Our target was a DUF2577 domain-containing protein from Paenibacillus.

Its sequence: MIDVIKRVSIAAVDSTNPVTIAYGTVTSTSPFEVLVDQRFTLPEEVLVIPEYASKLNLVNGDKILMLRVQGGQNFVVLDRLVNP

The starting minibinder: MSFKAIARRAIQAGKEVAKIESINDVDASVLKILQKQFGGKISKKQFNNLRTLVADGSLIIFRFYNNGEISKKELKSKLYRVTMLITILYLSN

This is the structural model for those sequences.
């Protein structure tokens, strides 16, 4: 977990590109894709899955909490919000 | 602050946030918890941003709990994990 977290870079927030919480729904697991705000499908290339999150076994329909970083260039998966 | 110190304090902050009982207590409790763990150890800007991230994440989790979508056990584990991860990811660069 710590080594995977160290590979995720979160720059110090400046006034123009704040780090924020994002919420979305998994729409595909291969390739991994997430729908945010019922509007934007995030492609795998901007999604970062730390080692802890890889153990969640995310499936289509899972609702997830993410950290939006670098002005939306990367979204780091934090946890599953709903699923048994 | 060293990575070991950040990780240790992030774990402790997560444990304390997991003890919050009500959505109405989130903002005040997160402030108190993060002040205890990081007050005077990080910049004011870093502190305010971290506080907002942890509070926002916690509020979303509580909303799912209050809607009956997750159990109390799941609430506590998610509050712990999300707080710890946000803190480590935000402060560790």
């Amino acid at each position: 977990m710590i080594d995977v977290i160290k590979r995720v870079s979160i720059a110090a927030v400046d006034s123009t590109n704040p780090v924020t919480i994002a919420y979305g729904t998994v729409t595909s697991t291969s390739p991994f894709e997430v729908l945010v705000d019922q509007r934007f499908t995030l492609p795998e290339e901007v999604l970062v899955i730390p080692e802890y999150a890889s153990k969640l076994n995310l499936v289509n329909g899972d609702k997830i909490l993410m950290l939006r970083v670098q002005g939306g260039q990367n979204f780091v998966v934090l946890d599953r919000l709903v699923n048994p | 602050m060293s990575f070991k110190a950040i990780a240790r304090r992030a774990i402790q902050a997560g444990k304390e946030v997991a003890k919050i009982e009500s959505i109405n207590d989130v903002d005040a409790s997160v402030l108190k918890i993060l002040q205890k763990q990081f007050g005077g150890k990080i910049s004011k800007k870093q502190f305010n941003n971290l506080r907002t991230l942890v509070a926002d994440g916690s509020l979303i989790i509580f909303r799912f709990y209050n809607n009956g979508e997750i159990s109390k056990k799941e609430l506590k584990s998610k509050l712990y994990r999300v707080t710890m991860l946000i803190t480590i990811l935000y402060l560790s660069n």

All the structures and binding outcomes here came from computation, and none was measured.

The first mutant changed binder Leu89 to Gly and Tyr90 to Leu, and it ranked worse than the starting design. In the binder's fourth helix, Leu89 had rested against target Ile5, Val8 and Leu67, and Tyr90 against target Val13 and Val19. The mutant could not be placed reliably on the target. Lost hydrophobic bulk was a plausible cause, as was glycine's tendency to loosen a helix. The starting design remained the incumbent, our best so far.

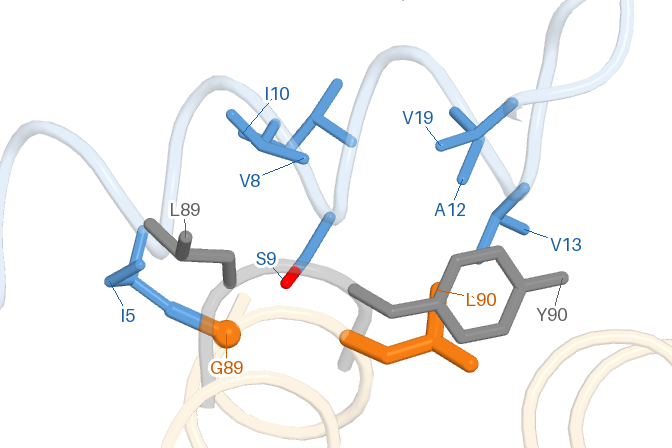
Binder Leu89 to Gly and Tyr90 to Leu near target Ile5, Val8, Val13 and Val19, with old side chains gray, new ones orange and target residues blue. Each close-up shows one of several predicted models, with close polar atoms joined by dashes; only those that persist from model to model count as bonds in the text.

With Phe64 to Leu and Lys78 to Arg, the modelled interaction got weaker. Binder Phe64, in the third helix, had touched target Lys63, Leu81 and Val82. Binder Lys78, in the fourth, had formed a salt bridge with target Asp79, hydrogen-bonded to the backbone of Arg80 and leaned on Leu81. Arginine kept the charge but may have fitted poorly. With no trustworthy pose, neither substitution could be singled out, and both were dropped.

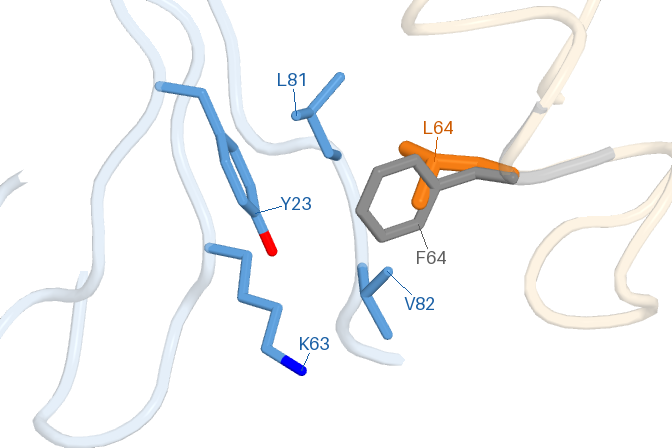
Binder Phe64 to Leu, overlaid on the earlier pose, beside target Tyr23, Lys63, Leu81 and Val82.

Changing Phe64 to Val improved the modelled interface. Of the ring's target partners, valine kept only Val82. Elsewhere, binder Ile61 gained a contact with target Leu81, while binder Phe3 lost one with target Ile2. The smaller side chain may have let the third helix settle more comfortably against the target's strands. This mutant became the incumbent.

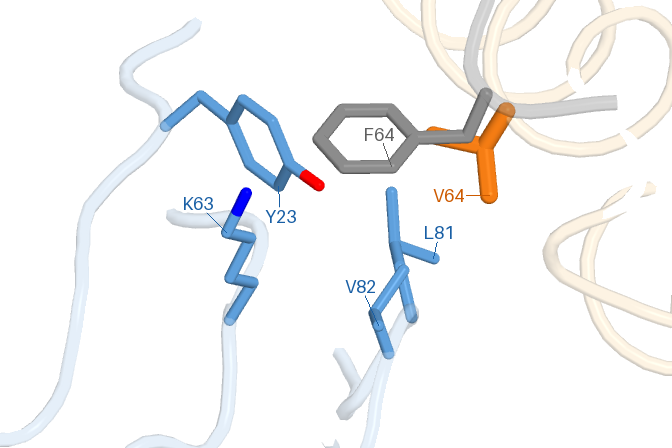
Binder Phe64 to Val, with target Tyr23, Lys63, Leu81 and Val82.

Next came Ile11 to Glu and Leu59 to Lys, which gave a better predicted binder and were both kept. These positions, in the binder's first and third helices, had no lasting contact with the target before or after. Trading greasy side chains for charged ones may have suited the binder's own surface, but the contacts offered no explanation.

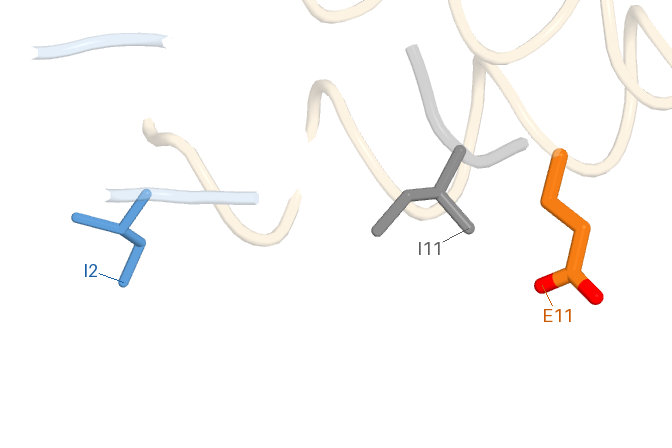
Binder Ile11 to Glu, with target Ile2.

Thr87 to Ile ranked better and was carried forward. Neither side chain at this fourth-helix position engaged the target steadily, but nearby binder Leu89 picked up a contact with target Ile10. Isoleucine generally suits a helix better than threonine, so it may have helped indirectly by steadying this stretch.

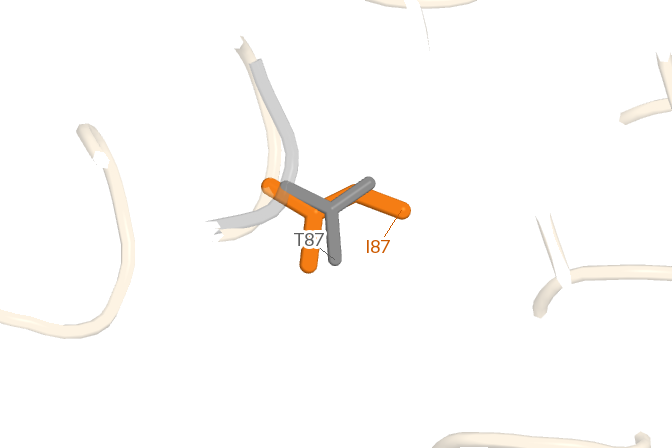
Binder Thr87 to Ile, with no target residue close enough to draw.

When Gln12 to Glu was combined with Ile87 to Thr, the modelled interface deteriorated. Neither binder position held a steady target contact in either form. Because this mutant undid the preceding gain, the return of threonine was the natural suspect, although the pairing left the effect of Glu12, in the first helix, unresolved. The incumbent stayed.

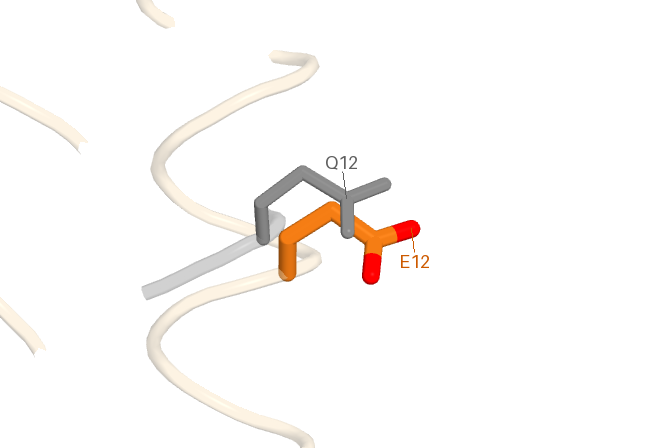
Binder Gln12 to Glu, with no target residue within drawing range.

Pairing Gln12 to Glu with Gly57 to Ala made the modelled interaction stronger. Binder position 12 still had no regular target partner. In the third helix, Gly57 had only grazed target Ile21 and Leu65, whereas alanine sat against Ile21. Its methyl group plausibly filled a small gap and stiffened the helix, though alanine was never tested alone. Both substitutions entered the incumbent.

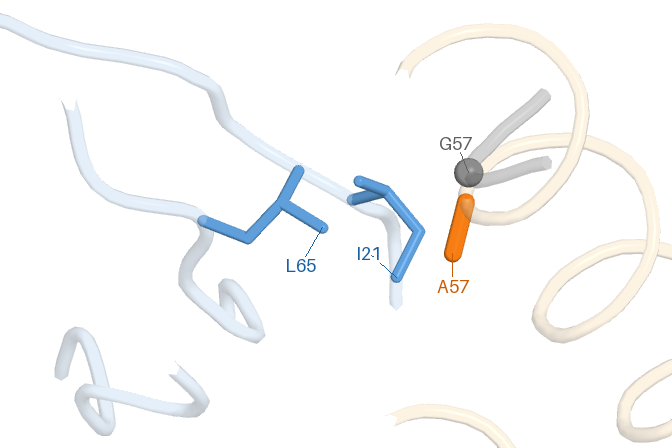
Binder Gly57 to Ala, beside target Ile21 and Leu65.

The mutant carrying Leu53 to Phe and Tyr90 to Val ranked far worse and was discarded. Binder Leu53, in the third helix, had nestled among target Val19, Thr20, Ile21 and Leu67, while binder Tyr90 by now only brushed Val19. No dependable complex emerged. An aromatic ring crowding the leucine's site seemed the likelier cause, but the valine could have contributed.

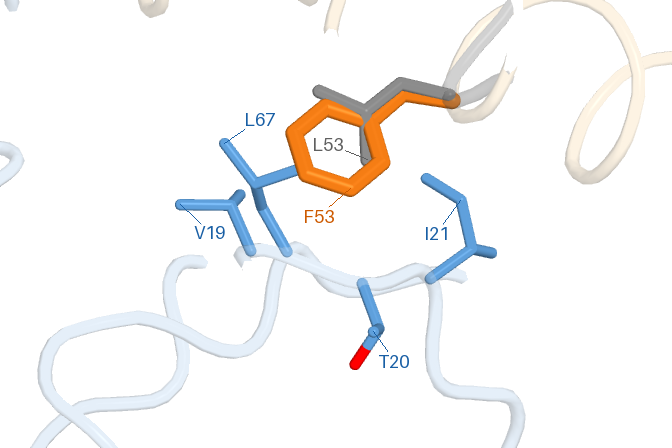
Binder Leu53 to Phe, superimposed on the earlier pose, among target Val19, Thr20, Ile21 and Leu67.

Lys36 to Glu together with Asn67 to Asp left the ranking about where it was. These residues, in the binder's second and third helices, made no persistent target contact before or after. The added negative charge apparently had little to act on, and neither substitution was retained.

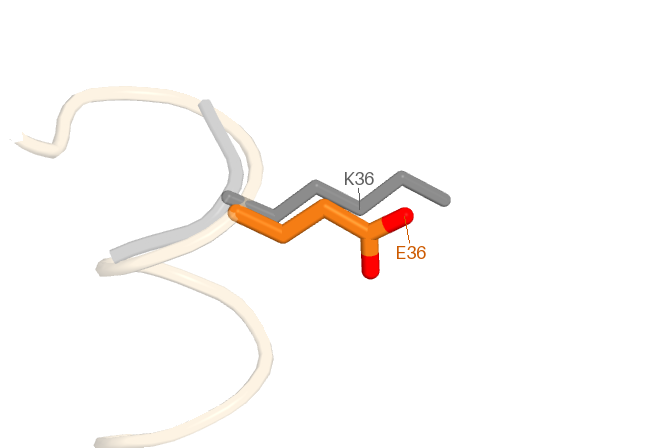
Binder Lys36 to Glu, with no target residue near enough to show.

On its own, Lys36 to Glu again ranked about level with the incumbent. The position still lacked a target partner, and although binder Asn93 lost its contact with target Ile10, that seemed to matter little. The incumbent kept its lysine.

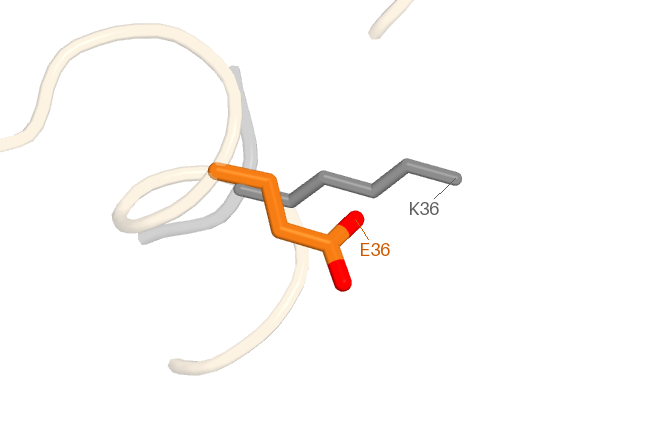
Binder Lys36 to Glu as a single substitution, with no target residue in drawing range.

Leu85 to Tyr produced a poorer predicted binder. From the fourth helix, the leucine had reached target Met1, Tyr52 and Leu78, and tyrosine held on to Tyr52 alone. Its long, flat ring probably could not follow the surface that the branched leucine had fitted, so leucine stayed.

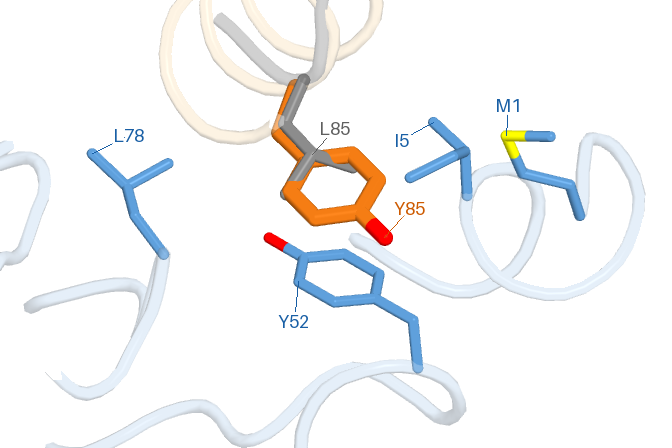
Binder Leu85 to Tyr, with target Met1, Ile5, Tyr52 and Leu78.

With Leu53 to Ile and Ala57 to Ile, the modelled interface deteriorated sharply. Both original binder residues had touched target Ile21, one helical turn apart, and Leu53 had also met Val19, Thr20 and Leu67. The mutant had no reliable placement. Moving the branch point at one position while adding bulk at the other may have overcrowded this shared patch. Neither substitution was kept.

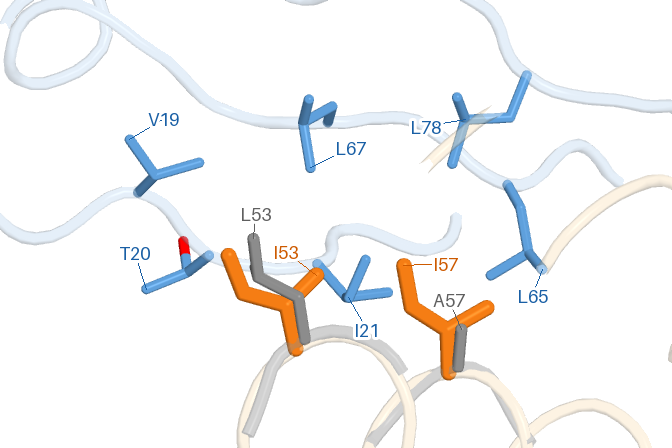
Binder Leu53 to Ile and Ala57 to Ile, overlaid on the earlier pose, near target Val19, Thr20, Ile21, Leu65 and Leu67.

Leu53 to Trp made the modelled interaction much weaker and was rejected. Leucine's fit against target Val19, Thr20, Ile21 and Leu67 gave way to a complex too uncertain to interpret. This time the loss belonged to binder position 53 alone. Taken with the phenylalanine and isoleucine mutants, it suggested that being hydrophobic was not enough here, and that leucine's size and shape both mattered.

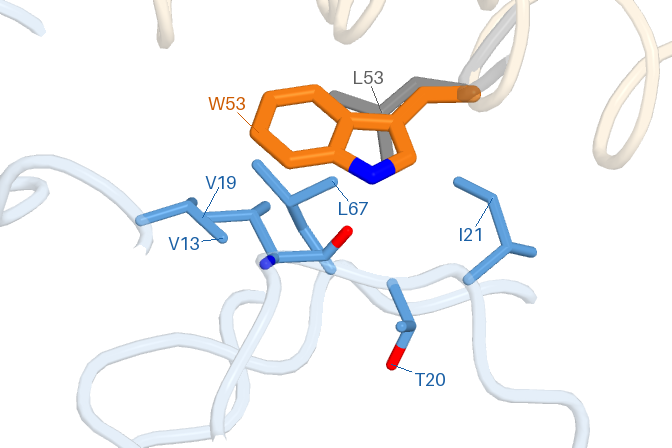
Binder Leu53 to Trp, placed on the earlier pose, with target Val13, Val19, Thr20, Ile21 and Leu67.

Ala7 to Glu with Met84 to Ser ranked better, giving a new incumbent. These sites, in the binder's first and fourth helices, had no sustained target contact in either design, so direct packing did not account for the gain. As with positions 11 and 59, the binder had become more polar outside its contact surface.

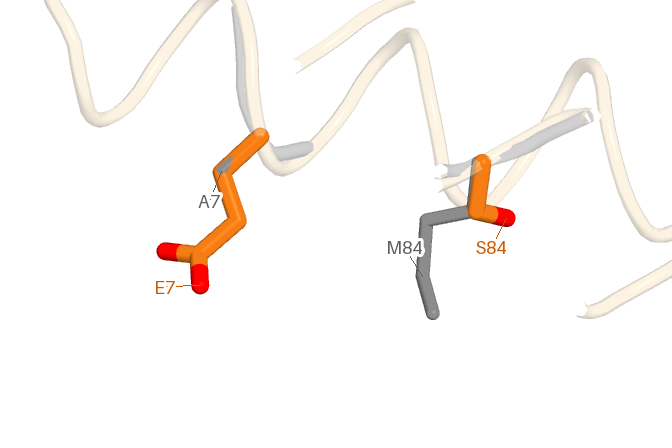
Binder Met84 to Ser and Ala7 to Glu, with no target residue close enough to appear.

Changing Lys78 to Glu yielded a far poorer predicted binder. The lysine had paired with target Asp79, donated a hydrogen bond to the backbone of Arg80 and lain against Leu81. With glutamate, no credible pose was found. It could not donate that hydrogen bond and would have put a negative charge beside Asp79, probably turning attraction into repulsion. Lysine was retained.

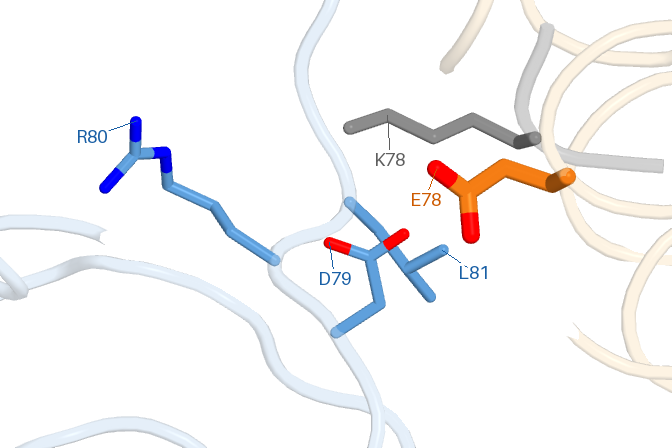
Binder Lys78 to Glu, beside target Asp79, Arg80 and Leu81.

After Lys45 to Phe, the modelled interaction was essentially unchanged. Both side chains touched target Ser15 from the binder's third helix. That such different residues served about equally suggested a tolerant contact, with little for an aromatic ring to gain against a small polar serine. The incumbent stood.

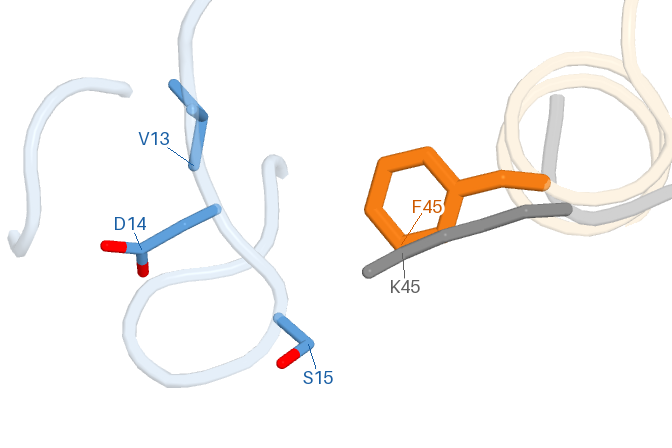
Binder Lys45 to Phe, near target Val13, Asp14 and Ser15.

The combination of Arg81 to Ala and Leu85 to Met ranked much worse and was set aside. In the fourth helix, Arg81 had formed a salt bridge with target Asp79, and alanine found no steady partner. Methionine preserved the leucine's contacts with target Tyr52 and Leu78. Farther away, binder Lys45 lost target Ser15, and binder Val64 lost target Tyr23. The missing salt bridge was the most plausible cause, although methionine could not be cleared.

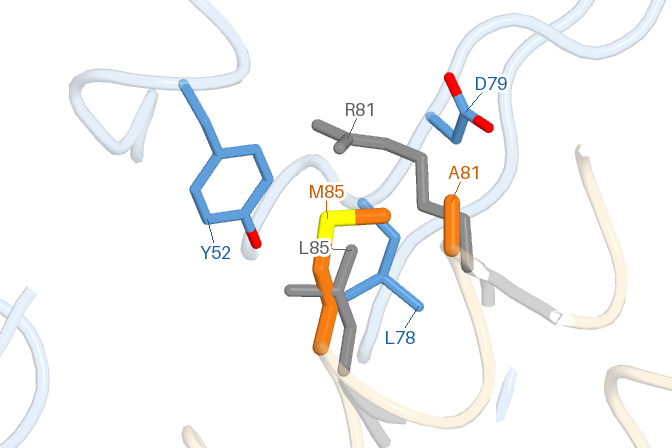
Binder Leu85 to Met and Arg81 to Ala, with target Tyr52, Leu78 and Asp79.

Val64 to Phe restored the starting residue, and the modelled interaction got weaker. Valine had touched target Tyr23 and Val82, and the ring added Lys63 and Leu81. Its neighbours shifted too: binder Ile60 exchanged target Tyr23 for Leu81, and binder Ile61 lost Leu81. Binder Leu53 and Leu89 gained target Leu67 and Ile10, respectively, while binder Lys45 lost target Ser15. Wider contact at position 64 therefore did not help, perhaps because the ring kept Ile61 from its partner. Valine stayed.

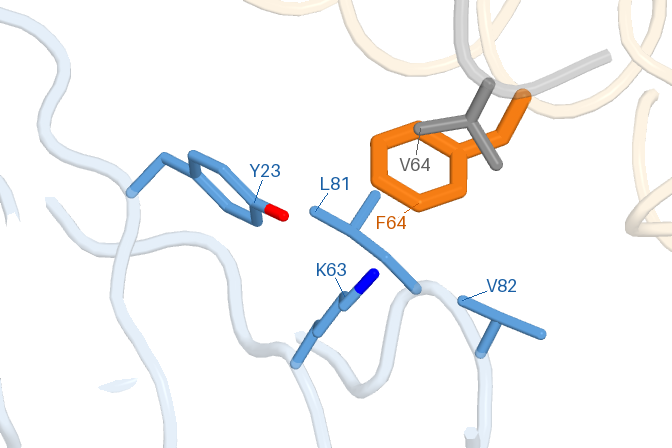
Binder Val64 to Phe, with target Tyr23, Lys63, Leu81 and Val82.

The best design overall was the incumbent that carried Ala7 to Glu, Ile11 to Glu, Gln12 to Glu, Gly57 to Ala, Leu59 to Lys, Phe64 to Val, Met84 to Ser and Thr87 to Ile. It ranked far better than the start, and its interface was predicted with confidence.

Its sequence: MSFKAIERRAEEAGKEVAKIESINDVDASVLKILQKQFGGKISKKQFNNLRTLVADASKIIFRVYNNGEISKKELKSKLYRVTSLIIILYLSN

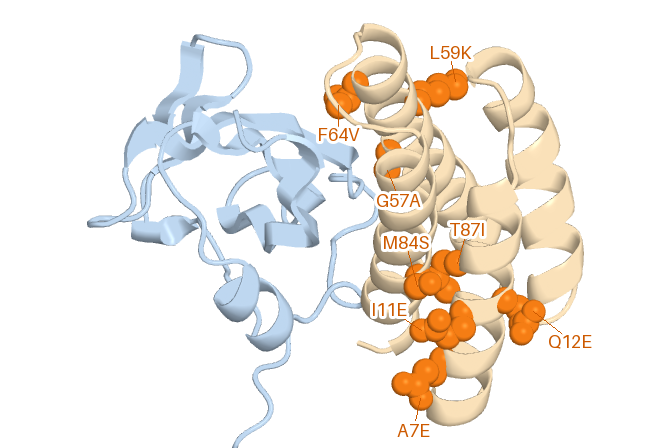
The whole final complex, with the target pale blue, the binder pale orange and the side chains that differ from the start as orange spheres.

So what did this target want from a binder? The predictions favored two helices laying mostly aliphatic side chains across its hydrophobic strands. On the binder's third helix, that meant Leu53 against target Val19, Thr20 and Ile21, a small Ala57 against Ile21, Ile60 and Ile61 over Leu65, and a compact Val64 against Tyr23 and Val82. On the fourth, binder Val82 met target Leu65, binder Leu85 and Ile86 covered target Leu78, and binder Leu89 and Tyr90 reached target Leu67 and Ile10.

The predictions also favored positive charge facing target Asp79, supplied by binder Lys78 and Arg81, with the lysine additionally bonding to the target backbone. Binder Glu69 paired with target Lys63, though that position was never varied. Outside the contact surface, the better designs had isoleucine at binder position 87 and polar residues at 7, 11, 59 and 84, the latter tested only in pairs.

The clearest things to avoid in the binder, according to the predictions, were tryptophan at 53, phenylalanine at 64, glutamate at 78 and tyrosine at 85. Paired substitutions also cautioned against other shapes at 53, more bulk at 57, removing Arg81, and trimming 89 and 90. On this surface, a side chain that fitted tended to rank better than one that was simply larger.